# Minibinder variants against MJ1052

The target is the UPF0045 protein MJ1052 from Methanocaldococcus jannaschii. All structures here are computed, so every effect on binding is a prediction rather than a measurement.

Target sequence: MIFMRKVVAEVSIIPLGKGASVSKYVKKAIEVFKKYDLKVETNAMGTVLEGDLDEILKAFKEAHSTVLNDVDRVVSSLKIDERKDKENTIERKLKAIGEL

Starting design: HLEELESVIILKPVKDKGGNPNVYEVILISADLERTDFLMEKLLEMGREILSLTPEEFEKRLNSITVIKV

Structure prediction before any mutation:
């Protein structure tokens, strides 16, 4: 598979106005990410996506909108990490800090 | 209280911990599906612009904040 702009991104989708039921909506967002041609890595602090930039942005939009259908307000964040001199993969980032 | 906040997108070019360029943070706040669609189209445009910057252009915009309200 060929990616036009492969990046690594941290993502969060935070529902507001529904109190303590956040995990249900986070699960909905993760299911949206899995629909796309993306590597999805969920950890204790959030979700990391690896793949084509356009796919990540489409998945981010859909996840935000899907959760917004069920809650009063959503605050979402996306931190996109793209570099041109090295491969943009989760594996490379983990090797750089000694986690592989 | 929450209904007083606008639908807004905030975009901020930043560097990662290793000092790499072409990193940006996005905050999307919305209570309105139609305004969310509009803001996301603008996000796609801004993201492509930021990722096409030269290192010199990126440094000039580092930590600057772009806000679009609807």
């Amino acid at each position: 598979m060929i990616f036009m702009r492969k990046v690594v991104a941290e993502v969060s989708i935070i529902p507001l106005g529904k109190g303590a039921s956040v995990s249900k909506y986070v699960k909905k967002a993760i299911e949206v990410f899995k629909k796309y041609d993306l590597k999805v890595e969920t950890n204790a602090m959030g979700t990391v996506l690896e793949g084509d930039l356009d796919e990540i942005l489409k998945a981010f939009k859909e996840a935000h909108s899907t959760v917004l259908n069920d809650v009063d307000r959503v605050v979402s964040s996306l931190k996109i990490d793209e570099r041109k001199d090295k491969e943009n993969t989760i594996e490379r980032k983990l090797k750089a800090i000694g986690e592989l | 209280h929450l209904e007083e906040l606008e639908s807004v997108i905030i975009l901020k070019p930043v560097k990662d911990k290793g000092g790499n360029p072409n990193v940006y943070e996005v905050i999307l706040i919305s209570a309105d599906l139609e305004r969310t669609d509009f803001l996301m189209e603008k996000l796609l445009e801004m993201g492509r612009e930021i990722l096409s910057l030269t290192p010199e252009e990126f440094e000039k915009r580092l930590n600057s904040i772009t806000v679009i309200k609807v």

The starting design, a 70-residue minibinder with both strand and helix, has no reliably defined position on the target. It is the first reference, the best design so far, on which each variant is built and against which it is judged. Residues belong to the binder unless marked as the target's.

## 1. N22->D + M40->D

Loop residue N22 and M40 in helix 1, neither with assignable contacts, both become aspartate. The variant ranks worse and finds no settled pose. Aspartate is a poor helix former, which may matter at position 40.

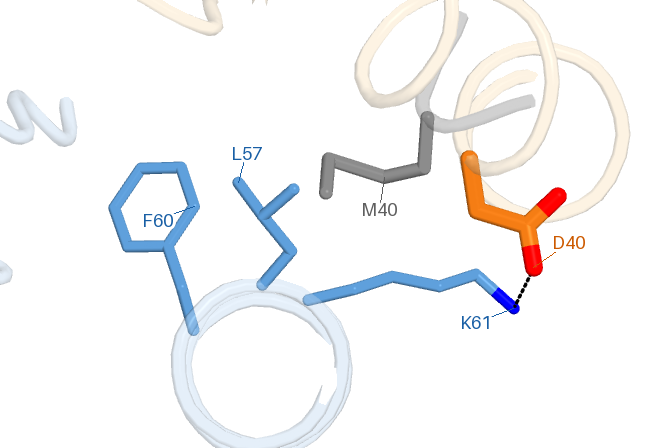
M40->D near target L57, F60 and K61, with the old side chain gray, the new one orange and the target's residues blue. In every panel, a dashed line is a polar contact in that particular model; the text goes by what most predictions agree on, which may be fewer bonds.

## 2. P21->N + I27->S + S30->Y

These mutations replace a loop proline and two strand 2 residues, whose partners are unknown. The variant probably ranks worse. Its placement stays uncertain, though losing a strand-favoring isoleucine could contribute.

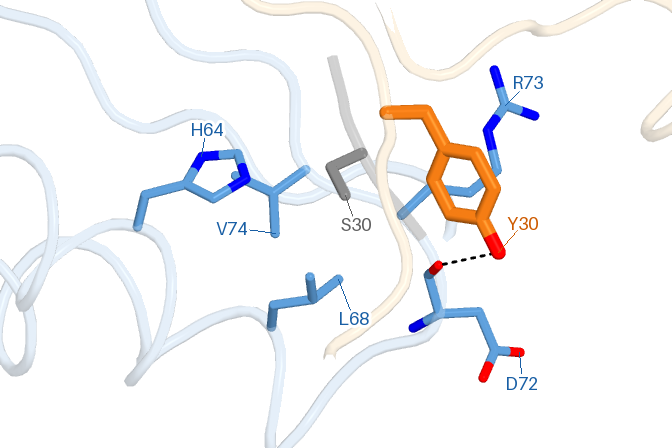
S30->Y beside target H64, L68, D72, R73 and V74.

## 3. N20->E + N22->V + L51->K

Two loop asparagines change, and a helix 1 leucine becomes a charged lysine, again with no defined contacts beforehand. This combination ranks worse. No dependable pose emerges to explain why.

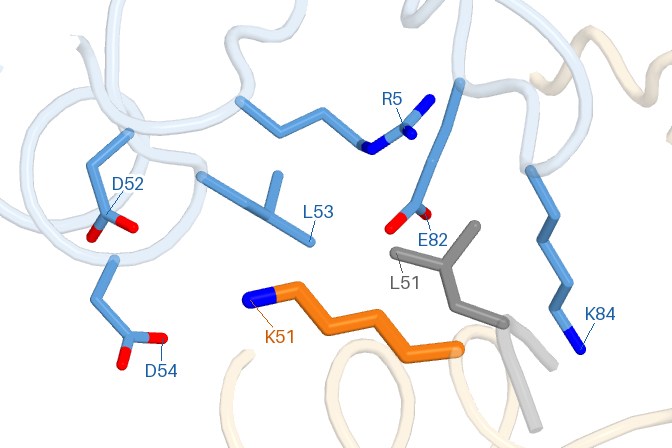
L51->K near target L53, D54, E82 and K84.

## 4. A31->Y + L33->F + D37->Y

Aromatic rings replace loop residue A31 and helix 1 residues L33 and D37 in the unplaced reference. The result ranks worse. The added surface does not settle the binder, and no individual ring can be blamed.

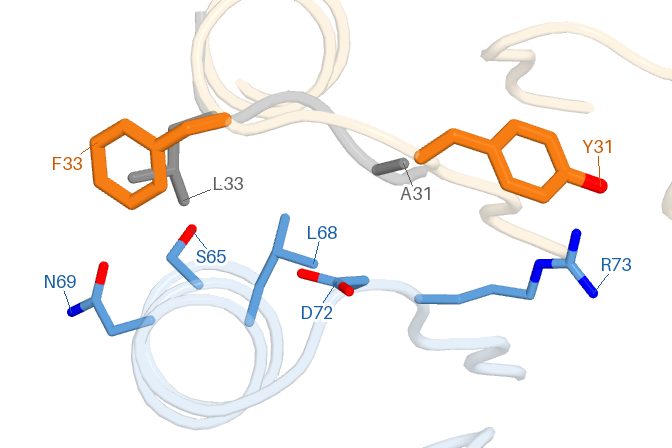
L33->F and A31->Y with target S65, L68, N69, D72 and R73.

## 5. L28->H + I29->Y

Adjacent aliphatic residues in strand 2, with no established partners, become more polar aromatics. The variant ranks worse. Its docking is unresolved, so contacts offer no explanation.

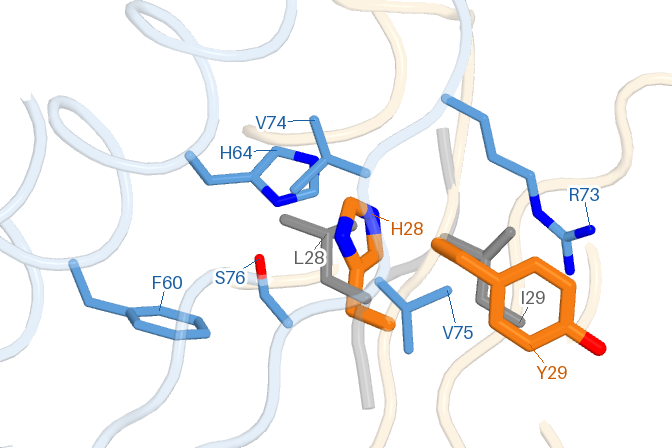
L28->H and I29->Y near target F60, H64 and R73 to S76.

## 6. E25->Q + I27->H + D32->I

Strand 2 loses a charge and gains a histidine, while a loop aspartate turns hydrophobic. None of the old residues has assignable contacts. The variant ranks about the same and remains unplaced, so the reference stays.

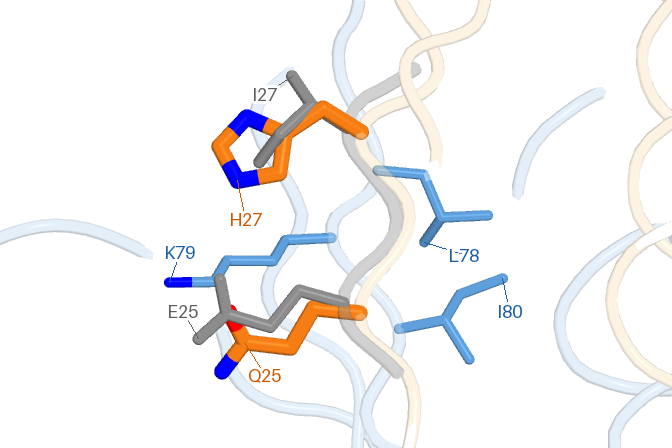
I27->H and E25->Q near target L78, K79 and I80, with the old binder laid onto the new pose.

## 7. I27->S + D32->V + M40->Y

Strand residue I27 shrinks, loop residue D32 loses its charge and helical M40 becomes aromatic, all from an undefined pose. Against the reference, this ranks worse. There is still no trustworthy interface to interpret.

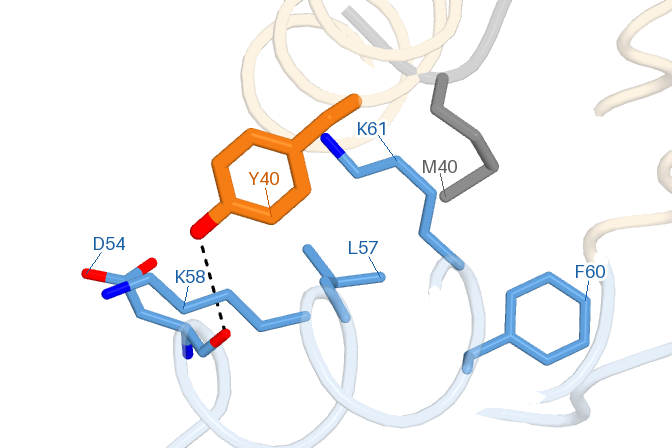
M40->Y beside target D54, L57, K58, F60 and K61.

## 8. N22->W + S30->F + A31->K

Larger side chains replace N22 and A31 in loops and S30 in strand 2, none with known partners. The variant ranks worse. With its position unresolved, the cause stays open.

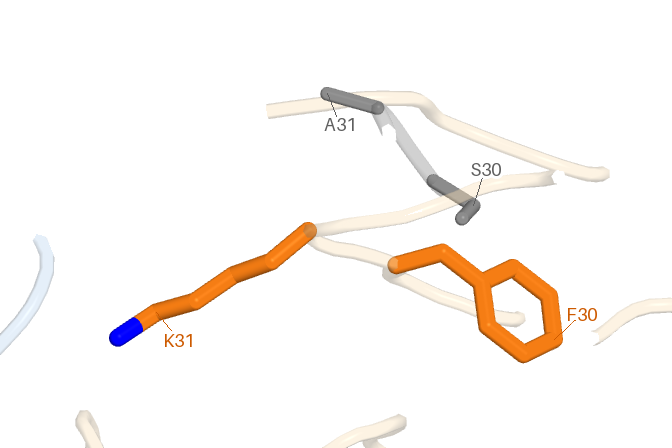
S30->F and A31->K, with the old binder laid onto the new pose and no target residue near enough to draw.

## 9. G18->K + G47->I + R48->K

Glycines in a loop and in helix 1 gain side chains, and helical R48 becomes lysine. None has defined contacts in the reference. The variant ranks far better and becomes the reference, carrying all three mutations forward.

The binder now has a defined pose. I47 rests against target L57, K48 makes no lasting contact, and K18 lies near the like-charged target R83. I47 is the likeliest contributor, since replacing glycine should steady the helix and add hydrophobic contact, but it is not tested alone.

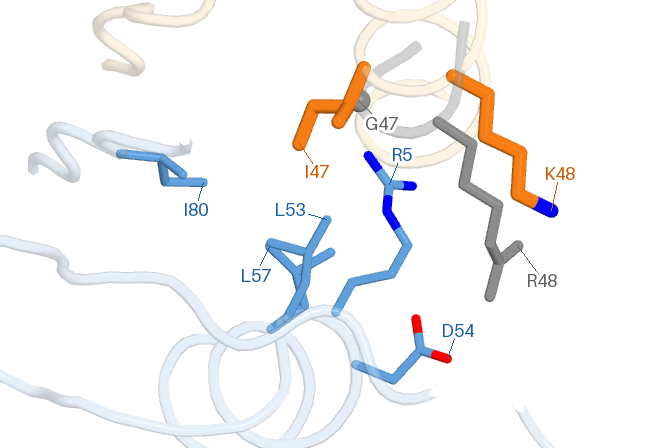
R48->K and G47->I near target R5, L53, D54, L57 and I80.

## 10. S7->V + D37->E + F38->E

In helix 1, D37 lies against target K61 and forms a salt bridge with it. Its neighbor F38 and strand 1 residue S7 have no persistent partners. The ranking is essentially unchanged, and the reference stays.

E37 exchanges the salt bridge for a hydrogen bond to target S65, while V7 and E38 remain unengaged. Elsewhere, packing appears at target H64 and N69, but contacts with target F60, K79 and I80 drop away, and D16 nears the like-charged target D85. Gains and losses may cancel.

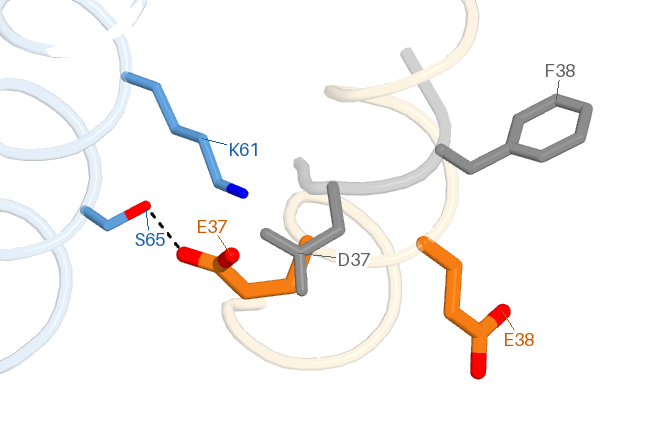
D37->E and F38->E with target K61 and S65.

## 11. A31->N + L44->T

Loop residue A31 grazes target L68 and D72, while L44 in helix 1 just reaches target L57. The modelled interface improves greatly, and both mutations enter the reference.

N31 keeps its faint contacts and adds one with target R73. T44 now sits against target F3, as does I47, and L2 meets target D72. The smaller threonine may let the target's phenyl ring settle against the helix, though N31 could share the credit.

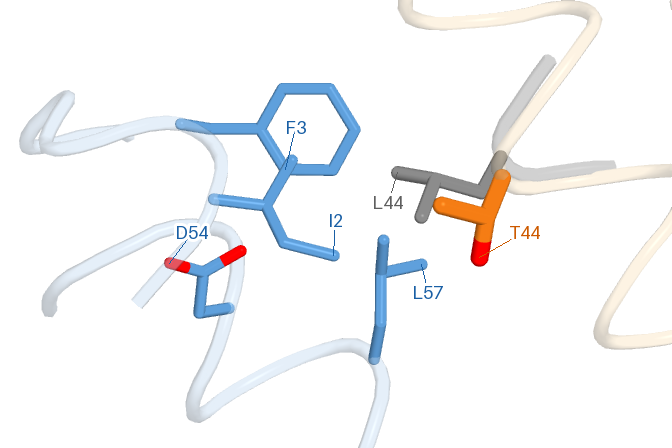
L44->T beside target I2, F3, D54 and L57.

## 12. E6->Q + E25->K + M40->P

Loop residue E6 makes a backbone hydrogen bond with target R73. E25 lies along target K79 in a salt bridge, and M40 covers target F60 and K61. This variant ranks far worse.

The defined pose is lost. Proline likely disrupts helix 1, and K25 would face a positive target lysine. Either could account for the decline.

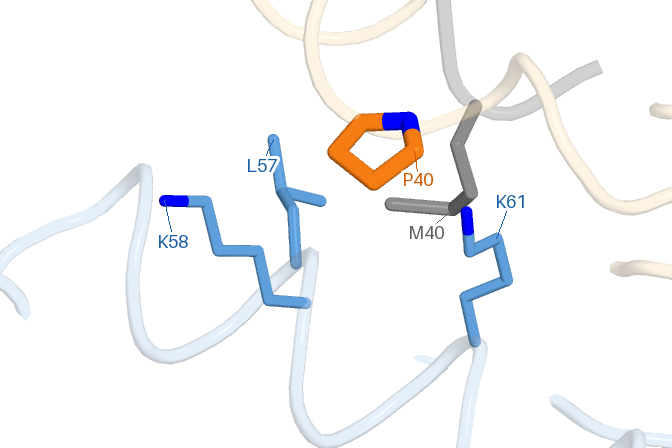
M40->P near target L57, K58 and K61, with the old binder laid onto the new pose.

## 13. Y24->F + L33->P

Y24 in strand 2 meets target I80 through both packing and backbone pairing. L33 in helix 1 leans on target S65 and L68. The modelled interface deteriorates.

F24 preserves both interactions, but P33 only brushes target L68. L2, L5 and E6 lose their contacts with target D72 and R73, although T44 and L51 gain others. Lost leucine packing seems a likelier cause than the missing hydroxyl.

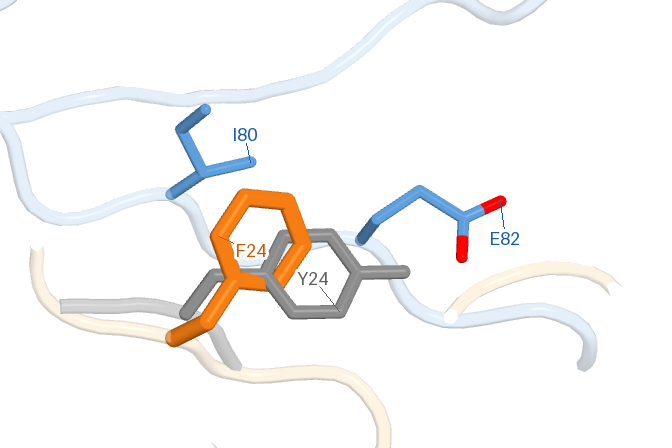
Y24->F with target I80 and E82.

## 14. N31->D + M40->P

N31 lightly contacts target L68, D72 and R73, while M40 rests on target F60 and K61. The pair ranks far worse, leaving no reliable pose.

Both variants containing P40 lose their placement, which points to a distorted helix and lost methionine packing. Repulsion between D31 and target D72 may also contribute.

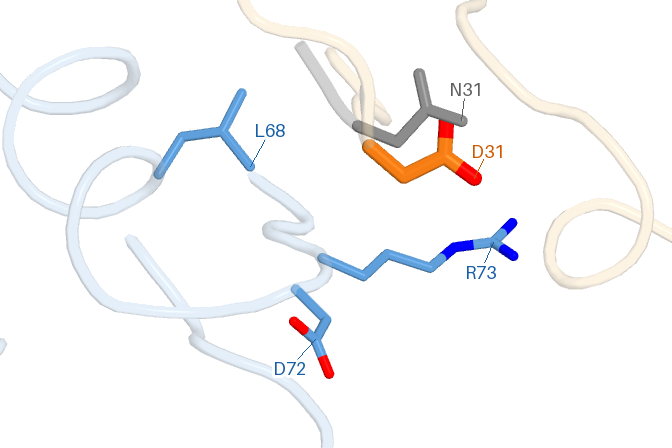
N31->D beside target L68, D72 and R73.

## 15. E4->D + V8->Y + V23->T

Loop residue E4 and strand 1 residue V8 lack stable contacts. V23 in strand 2 sits against target K79 and D81. The variant ranks better, and all three mutations pass into the reference.

T23 keeps the packing with target K79 and hydrogen bonds to target D81. Y8 skims target R73, D4 stays unengaged, and L2 leaves target D72. Threonine plausibly helps by offering the carboxylate a hydroxyl while keeping valine's branched shape, though its effect is not isolated.

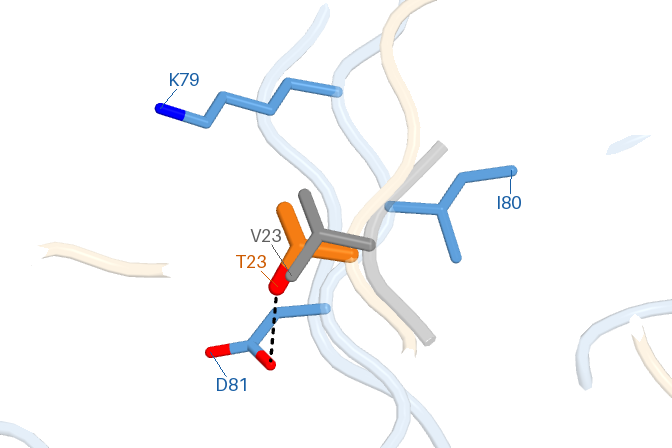
V23->T with target K79, I80 and D81.

## 16. L5->D + Y24->F + I27->E

Loop residue L5 lies against target R73, Y24 pairs and packs with target I80, and I27 grazes target V75 to S77. With these mutations, the modelled interface deteriorates.

D5 hardly reaches target R73. F24 keeps its contacts and adds target L53, E27 meets target V75, and D4, D37 and K48 gain contacts. However, N22 loses its backbone pairing with target E82, and T23 and V26 lose packing with target K79 and L78. A looser strand and the missing leucine may outweigh the gains.

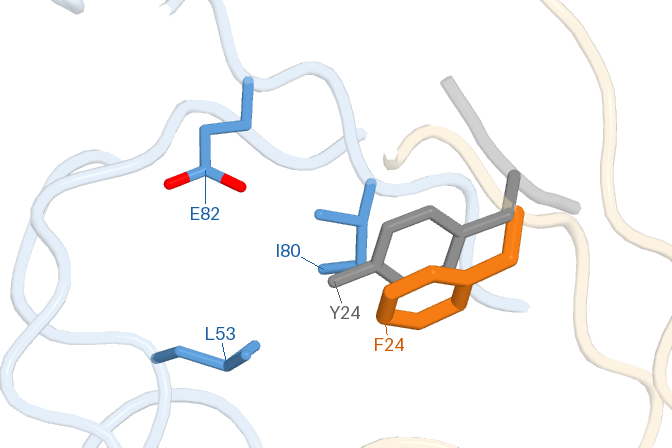
Y24->F near target L53, I80 and E82.

## The best design and what the target favors

Variant 15 is the best overall, combining the mutations of variants 9, 11 and 15. It ranks far better than the start and has a confidently predicted interface.

Final design: HLEDLESYIILKPVKDKKGNPNTYEVILISNDLERTDFLMEKLTEMIKEILSLTPEEFEKRLNSITVIKV

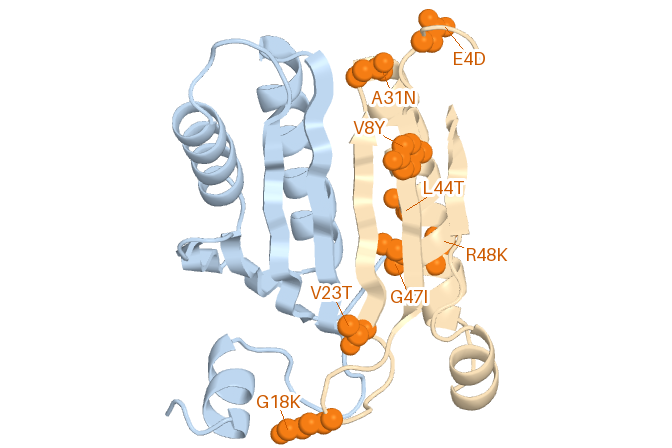
The whole final complex, with the target pale blue, the binder pale orange and side chains that differ from the start as orange spheres.

The predictions favor a binder that extends the target's sheet, with the backbones of N22, Y24, V26, L28 and S30 pairing with target E82, I80, L78, S76 and V74. Hydrophobic side chains at 24, 26, 28 and 29 supply packing. A small hydroxyl residue at 23 suits target D81, and an acid at 25 suits target K79.

Along helix 1, they favor nonpolar side chains: L33 against target L68, M40 against target F60, and I47 against target L57. D37 complements target K61, while a compact T44 joins I47, K48 and L51 around target F3.

Although the mutations are only tested in groups, the predictions argue against proline at 33 or 40, glycine at 47, a positive charge at 25, and acids replacing the hydrophobic residues at 5 and 27.